# A nanobody against an archaeal RelE/ParE family toxin

The starting design is a nanobody that lays its CDR3 loop across a strand and the neighbouring helices of its target, an archaeal RelE/ParE family toxin from a type II toxin-antitoxin system. All structures and outcomes here are model predictions, untested by experiment.

Target sequence: MRYKVFLDRKALKNLEDIESDISDSIMNRIIKLKDGFLPDLDIKKLKGYSNHYRLRIGKYRVLFQLQKDHVIIIYAILPRKKAYK

Starting design: EVQLVESGGGLVQPGGSLTLSCAASGFTISDDAMAWYRQAPGKKRELVAGITYDGSTKYMDSVKGRFTISRDNAKNSVYLQMNSLRAEDTAVYYCATLVLLNGGGFAPRFFELWGQGTLVTVSS

Structure prediction before any mutation:
Amino acid sequence: MRYKVFLDRKALKNLEDIESDISDSIMNRIIKLKDGFLPDLDIKKLKGYSNHYRLRIGKYRVLFQLQKDHVIIIYAILPRKKAYK
Amino acid sequence: EVQLVESGGGLVQPGGSLTLSCAASGFTISDDAMAWYRQAPGKKRELVAGITYDGSTKYMDSVKGRFTISRDNAKNSVYLQMNSLRAEDTAVYYCATLVLLNGGGFAPRFFELWGQGTLVTVSS
Repeated sequence: MRYKVFLDRKALKNLEDIESDISDSIMNRIIKLKDGFLPDLDIKKLKGYSNHYRLRIGKYRVLFQLQKDHVIIIYAILPRKKAYK
Repeated sequence: EVQLVESGGGLVQPGGSLTLSCAASGFTISDDAMAWYRQAPGKKRELVAGITYDGSTKYMDSVKGRFTISRDNAKNSVYLQMNSLRAEDTAVYYCATLVLLNGGGFAPRFFELWGQGTLVTVSS
């Protein structure tokens, strides 16, 4: 069973503000989430939330919410120093 | 194993019509957003039309009213009906799967899988 991955409009805007070859690389990693929490993906659960996670890609963090029925919502894509504020 | 195969391109006169087809294999399109992109020589690949699993559609402004995207989940296929073709529609057309936007729509620049393309030439 594959996950359905959705981008929030904030995450889309974050990607549009990133240089295109970097944003394409980030998106290629995000697409792997459709196959689950694979070992080669650097994923950690965010403290204080029951269903929020971050995927680390270089200096960027992809923040996502895992919802029922195999749904993932990408709600932000931020540099390391902005990702936890 | 997982493939998208485009067909239906060809040479057509201005004002003419073509129907492009995209057959998916190795996965079921009913759960995915699908789109048609095109790339003319020397230009960036651009979104032409997209369709989500619930049937919602989006079109680039220059093709609205002329092109219609549709899906047939039983045939695992997506179509692009192109009417009133113009010289500027000349391009290689690609079928692709897309990442969806939460709340509806899709991310027009980001795609997961696409086919080899089919050439559409609009010329006198």

Numbering runs sequentially along each chain, not by an antibody scheme. Binder L100 and N102 form backbone hydrogen bonds with L7 on the target's strand, while binder V99, L101 and F110 cover a hydrophobic patch formed by target L7, L12, L15 and M27. Salt bridges link binder D31 to target K4, and binder D32 and E112 to target K34.

Each round changes the working design, the best binder so far, and is compared with it.

## CDR3 and the helical face

Q: What does E112->Y do in CDR3?

A: It ranks better and is carried forward. Glutamate touches target I31 and forms a salt bridge with K34. Tyrosine gives up the charge pair but packs against both residues and adds target M27 and I30, so a broad ring probably suits this largely hydrophobic surface.

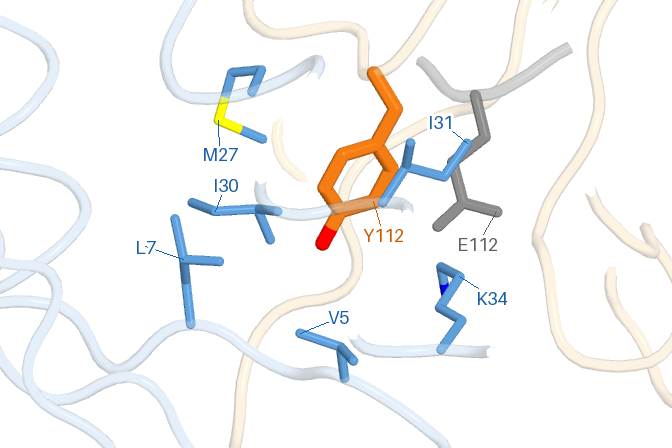
E112->Y near target M27, I30, I31 and K34, with the old side chain gray, the new one orange and target residues blue. The close-ups each come from a single predicted structure, whose polar contacts are dashed; the description keeps to bonds found in a majority of the models.

Q: How does F27->V/F110->T fare?

A: The pair ranks worse and is dropped. Beforehand, binder F27 in CDR1 has no stable contact, while F110 rests against target L12, L15 and E16. The variant cannot be placed reliably. Losing the ring on that helix is a plausible cause, although neither change is tested alone.

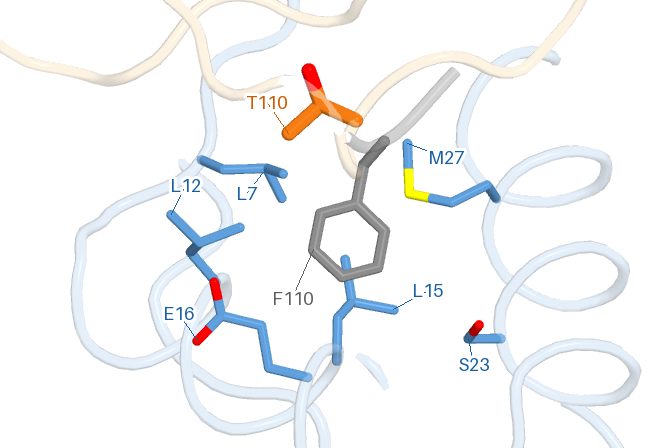
F110->T beside target L12, L15, E16 and M27.

Q: What follows from V99->P in CDR3?

A: Proline ranks better and joins the working design. Both side chains touch target L7 and M27, so the contacts do not explain the gain. Proline restricts the backbone and may help hold the loop in shape.

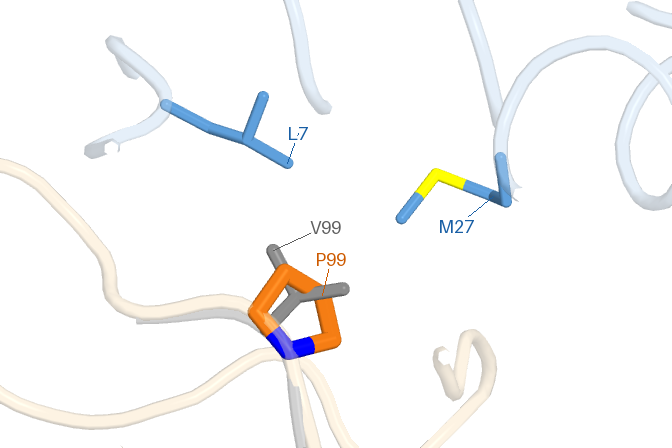
V99->P beside target L7 and M27.

## The target's strand and neighbouring helices

Q: Does D31->E in CDR1 affect the ranking?

A: It ranks about the same, so D31 stays. Glutamate preserves the packing and salt bridge with target K4 and also reaches R2. Binder D32 and Y53 gain packing against target K34 and K4, respectively, without evident benefit.

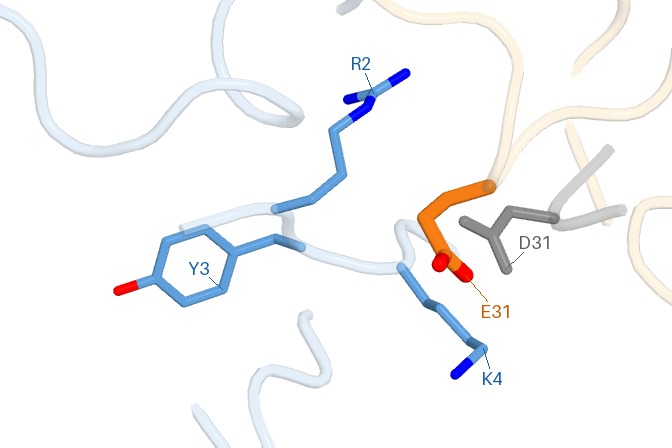
D31->E near target R2, Y3 and K4.

Q: Where does L100->K/Y112->F rank?

A: Far worse, and no dependable pose emerges. In the working design, L100 lies against target K4 and F6, and Y112 against target M27, I31 and K34. The new lysine may be repelled by K4, but its effect cannot be separated from the loss of tyrosine's hydroxyl.

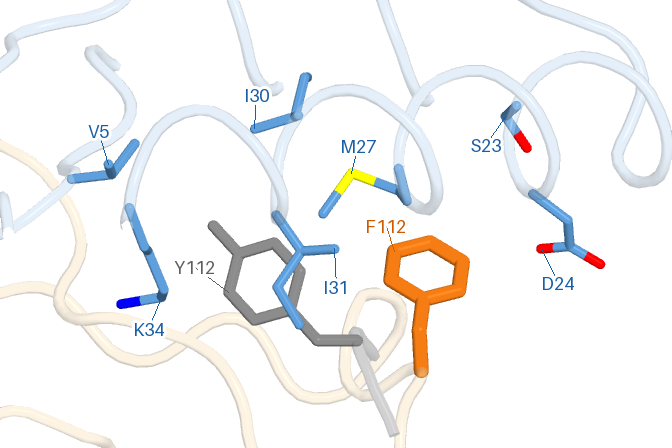
Y112->F, laid onto the earlier design's pose, near target M27, I31 and K34.

Q: What about T28->D/Y112->V?

A: This variant ranks far worse, with no clear placement on the target. Binder T28 in CDR1 only grazes target R2, whereas Y112 spans target M27, I31 and K34. Valine may be too short to cover that surface, though the new aspartate could also contribute.

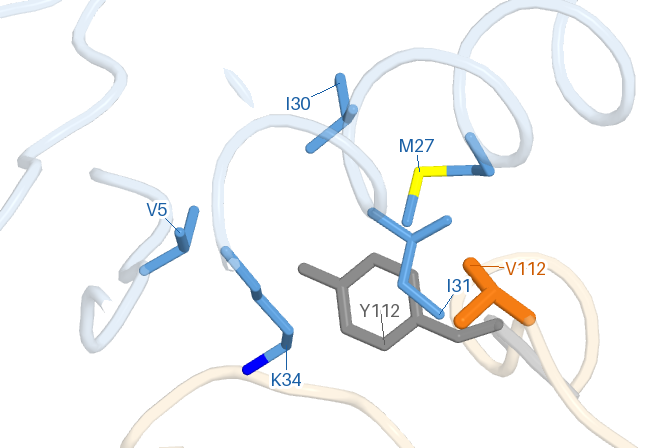
Y112->V, overlaid on the earlier pose, near target M27, I30, I31 and K34.

Q: How does L100->W compare with the working design?

A: It ranks worse, and leucine is retained. Tryptophan keeps the contact with target F6 and the backbone bond to L7 but no longer touches K4. Its bulky ring may fit awkwardly along the strand.

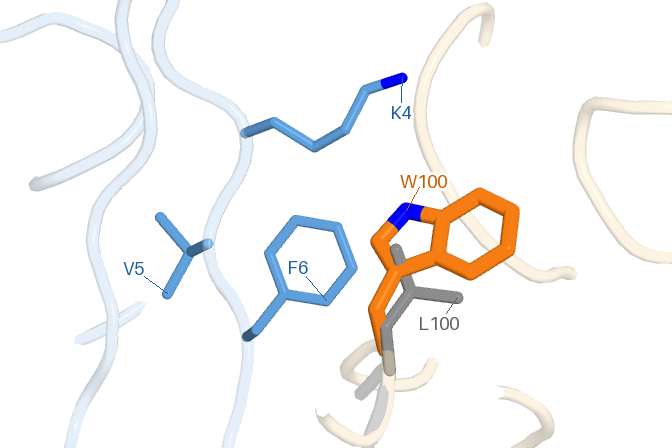
L100->W beside target K4, V5 and F6.

Q: What is the effect of Y53->F in CDR2?

A: The ranking is essentially unchanged, and Y53 stays. Tyrosine touches target F6, while phenylalanine touches K4 instead. The hydroxyl appears to matter little here.

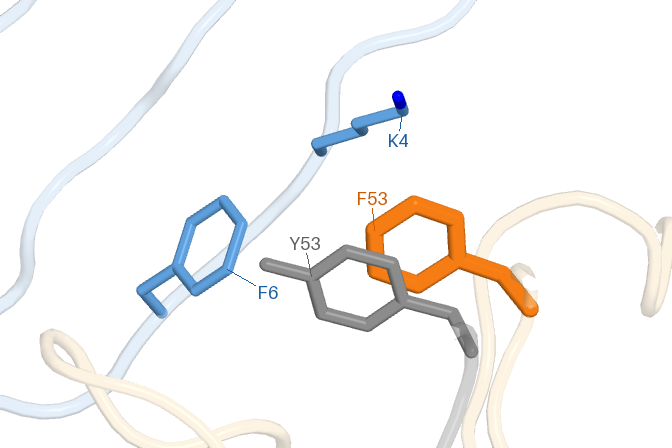
Y53->F beside target K4 and F6.

Q: What happens with Y112->S?

A: Serine ranks far worse. Tyrosine's packing against target M27, I31 and K34 gives way to glancing contact with N28 and I31, although binder Y53 gains contact with target K4. This single change suggests that position 112 needs to cover the helix, which a small polar side chain cannot do.

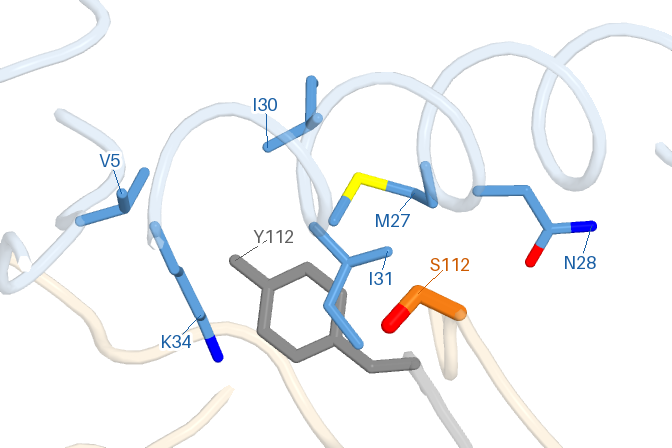
Y112->S near target M27, N28, I31 and K34.

Q: How does the design respond to D32->E/F110->E?

A: It ranks far worse, and its pose becomes uncertain. Before the changes, binder D32 pairs with target K34, and F110 covers target L12, L15, E16 and M27. A carboxylate among hydrophobic residues and beside E16 is a likely penalty, but lengthening residue 32 may matter too.

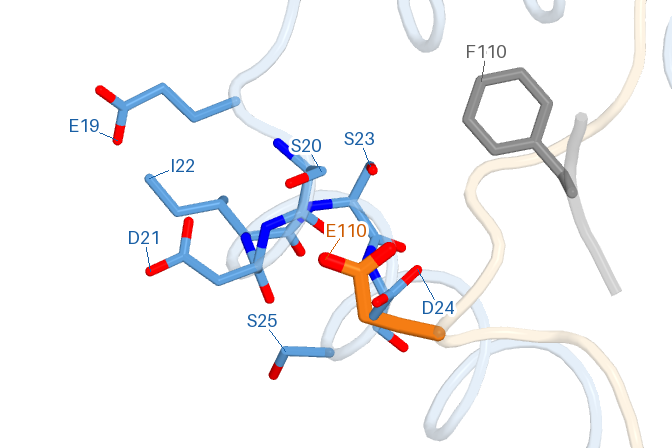
F110->E, overlaid on the earlier pose, with target E19, S20, S23 and D24.

Q: Where does Y112->L land?

A: Leucine ranks worse, so tyrosine remains. It holds on to target M27 and I31 but loses K34. The drop is smaller than with serine, consistent with a medium-sized hydrophobic side chain doing part of the ring's job.

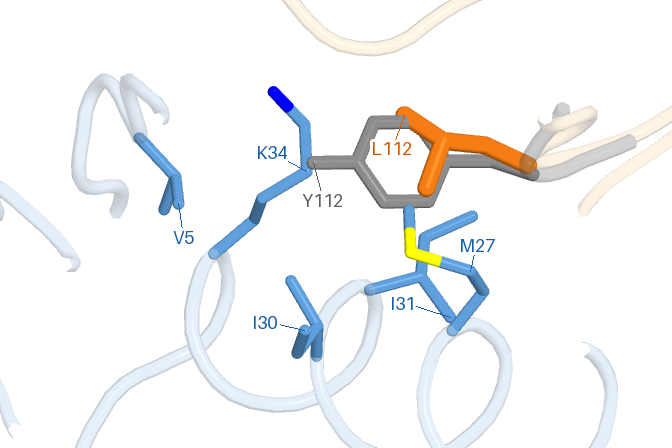
Y112->L near target M27, I31 and K34.

Q: What does L100->V do?

A: It ranks about level and is not adopted. Like tryptophan, valine loses target K4 while keeping F6 and the backbone bond to L7. That contact with K4 therefore seems dispensable, which points to bulk as tryptophan's problem.

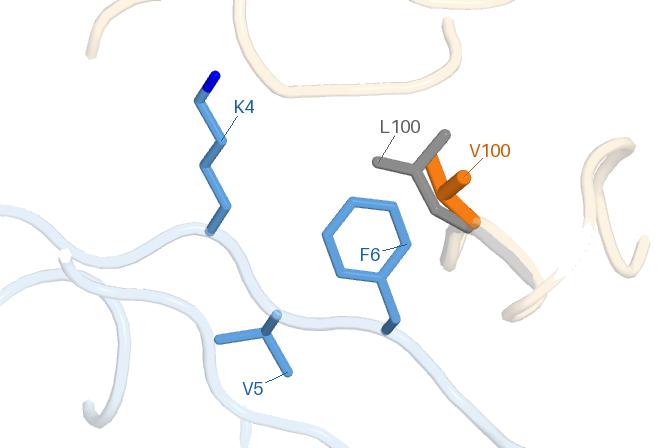
L100->V beside target K4, V5 and F6.

Q: How does a round with L100->I/R109->K turn out?

A: The variant ranks far worse and has no reliable pose. In the working design, L100 sits along the target's strand, while R109 in CDR3 merely brushes target E16. Both changes are conservative, and these contacts do not account for so large a fall.

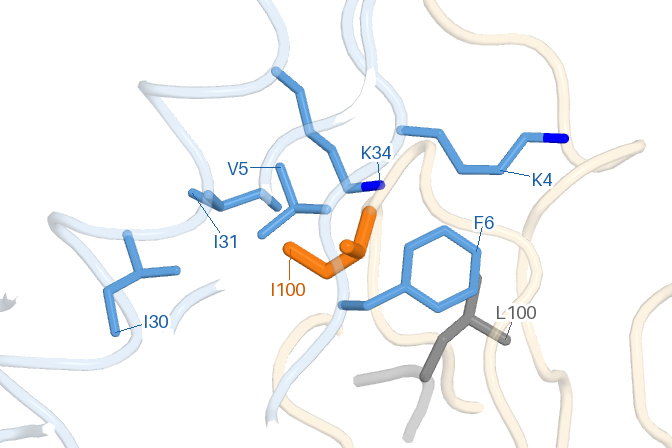
L100->I, overlaid on the earlier pose, near target K4, V5 and F6.

## CDR1, CDR2 and the edges of the interface

Q: What comes of D31->T/F111->A?

A: The pair ranks far better, and both changes are kept. Threonine still packs against target K4, without aspartate's salt bridge, and gains a backbone hydrogen bond to target K34. In CDR3, F111 only skims target M27, and alanine makes no lasting contact. Elsewhere, binder D32 gains a salt bridge with target R2 and Y53 gains packing against target K4, while Y112 loses target K34. CDR1 may settle more favorably, or removing a ring may ease CDR3's fit, but neither change can be credited alone.

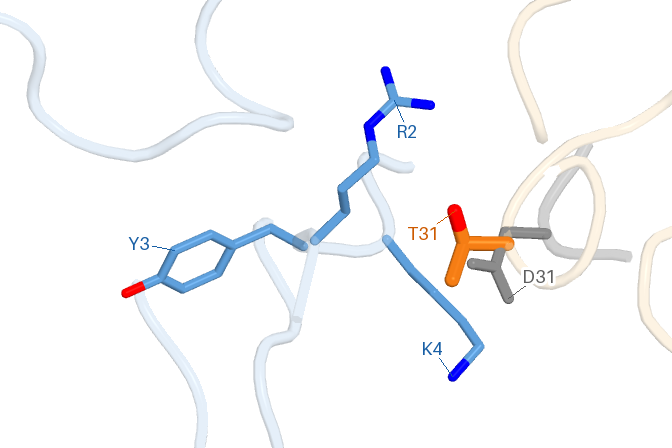
D31->T near target R2, Y3 and K4.

Q: How does A33->N/Y53->I fare?

A: It ranks better and becomes the working design. Neither residue at CDR1 position 33 makes steady contact, and isoleucine at 53 keeps target K4 but gives up F6. Binder L100 gains packing against target K4 and V5, and L101 against target L7, while N102 loses target I73. The benefit may be indirect, with the pair letting CDR3 sit more snugly along the strand.

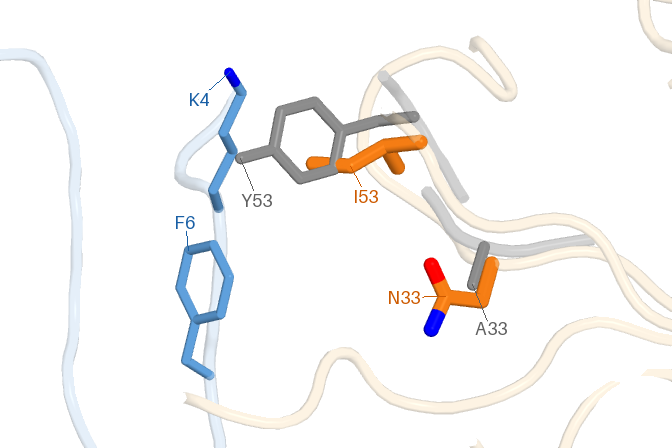
A33->N/Y53->I with target K4 and F6.

## CDR3 around target S23 to K34

Q: Does R109->H alter the ranking?

A: It ranks much the same, and R109 stays. Arginine now makes a hydrogen bond to target S23 and a salt bridge with D24, while histidine has no stable partner. These polar contacts seem to add little, perhaps because water competes for them.

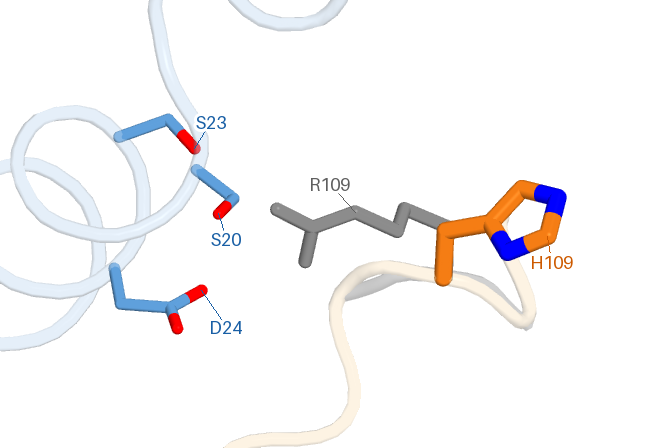
R109->H near target S20, S23 and D24.

Q: What is the result of P99->Q/Y112->R?

A: The design ranks far worse and cannot be positioned with confidence. Binder P99 packs against target L7 and M27, and Y112 against target M27 and I31. Flexible polar replacements probably suit this hydrophobic surface poorly, and arginine may also be repelled by target K34.

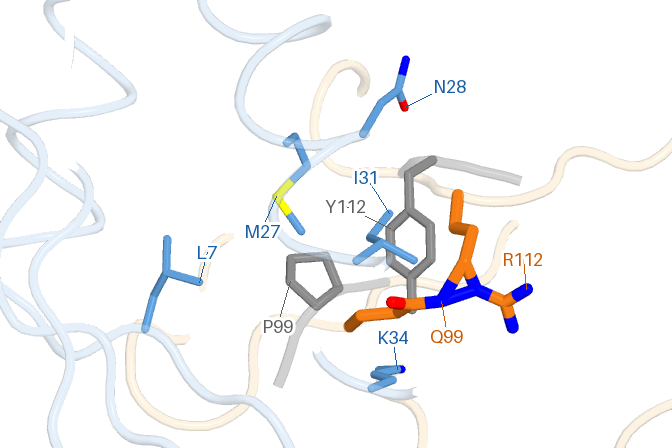
P99->Q/Y112->R near target L7, M27, I31 and K34.

Q: Where does I53->P/Y112->E rank?

A: Worse than the working design. Proline loses isoleucine's contact with target K4. Glutamate keeps target I31 and restores the salt bridge with K34, but leaves M27. Also lost are the links from binder T31, L100 and R109 to target K34, V5 and D24, respectively. The result agrees with the earlier preference for tyrosine, though proline may share the blame.

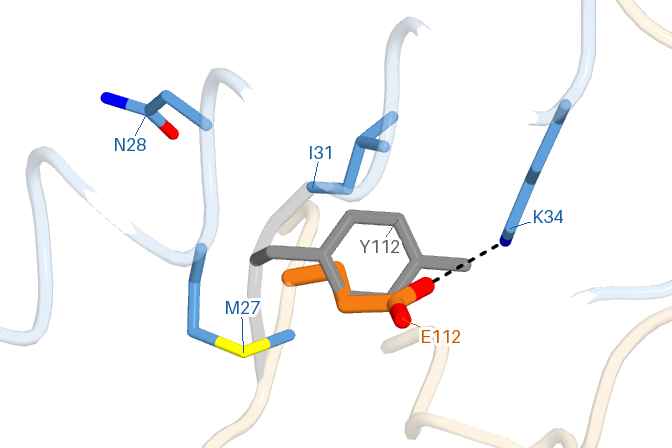
Y112->E near target M27, N28, I31 and K34.

Q: What happens with P99->Y/R109->S?

A: This pair ranks far worse, leaving no trustworthy pose. It removes both the proline against target L7 and M27 and the arginine that bonds to target S23 and D24. Since histidine is tolerated at 109, crowding or altered loop shape at 99 is the likelier cause, though this round cannot establish it.

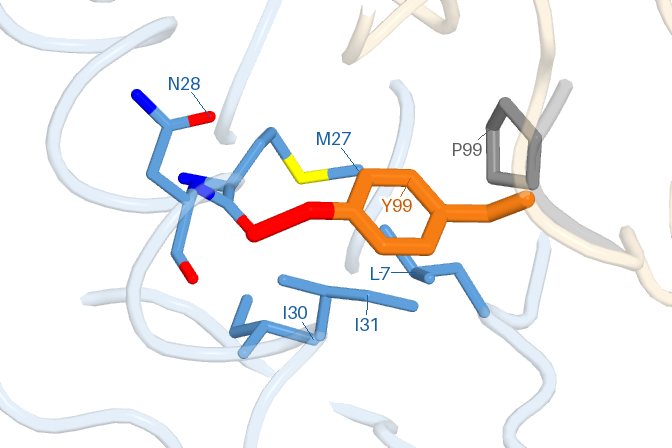
P99->Y near target L7, M27, I30 and I31.

## The whole interface

The best design overall carries D31->T/A33->N/Y53->I/V99->P/F111->A/E112->Y. It ranks far better than the start, and its interface is predicted with confidence.

Final design: EVQLVESGGGLVQPGGSLTLSCAASGFTISTDNMAWYRQAPGKKRELVAGITIDGSTKYMDSVKGRFTISRDNAKNSVYLQMNSLRAEDTAVYYCATLPLLNGGGFAPRFAYLWGQGTLVTVSS

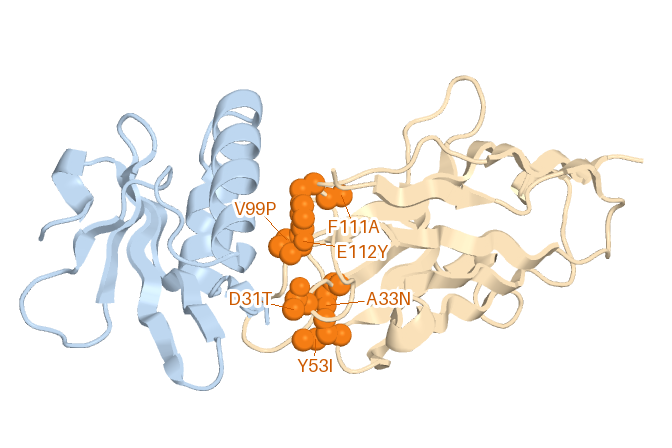
The final complex, with the target pale blue, the binder pale orange and side chains that differ from the start as orange spheres.

The predictions favor a binder whose CDR3 pairs with the target's strand and covers the hydrophobic surface beside it. Binder L100 and N102 supply the backbone bonds to target L7, and position 100 takes leucine or valine more readily than tryptophan. Single changes support proline at 99, against target L7 and M27, and tyrosine at 112, against target M27 and I31. Phenylalanine at 110, over target L12, L15, E16 and M27, also appears important, though that evidence comes from paired changes.

At the edges, the favored design places T31 and I53 against target K4, while D32 pairs with target R2 and K34. The support for T31 is shared with A111, and that for I53 with N33. Position 109 accepts histidine as well as arginine, so an extra salt bridge need not improve predicted binding.

The predictions argue against small or charged side chains at 112 and great bulk at 100. Less directly, they disfavor polar residues at 110, glutamine or tyrosine at 99, and lysine at 100. Even a conservative pair such as L100->I/R109->K can unsettle the modelled interface.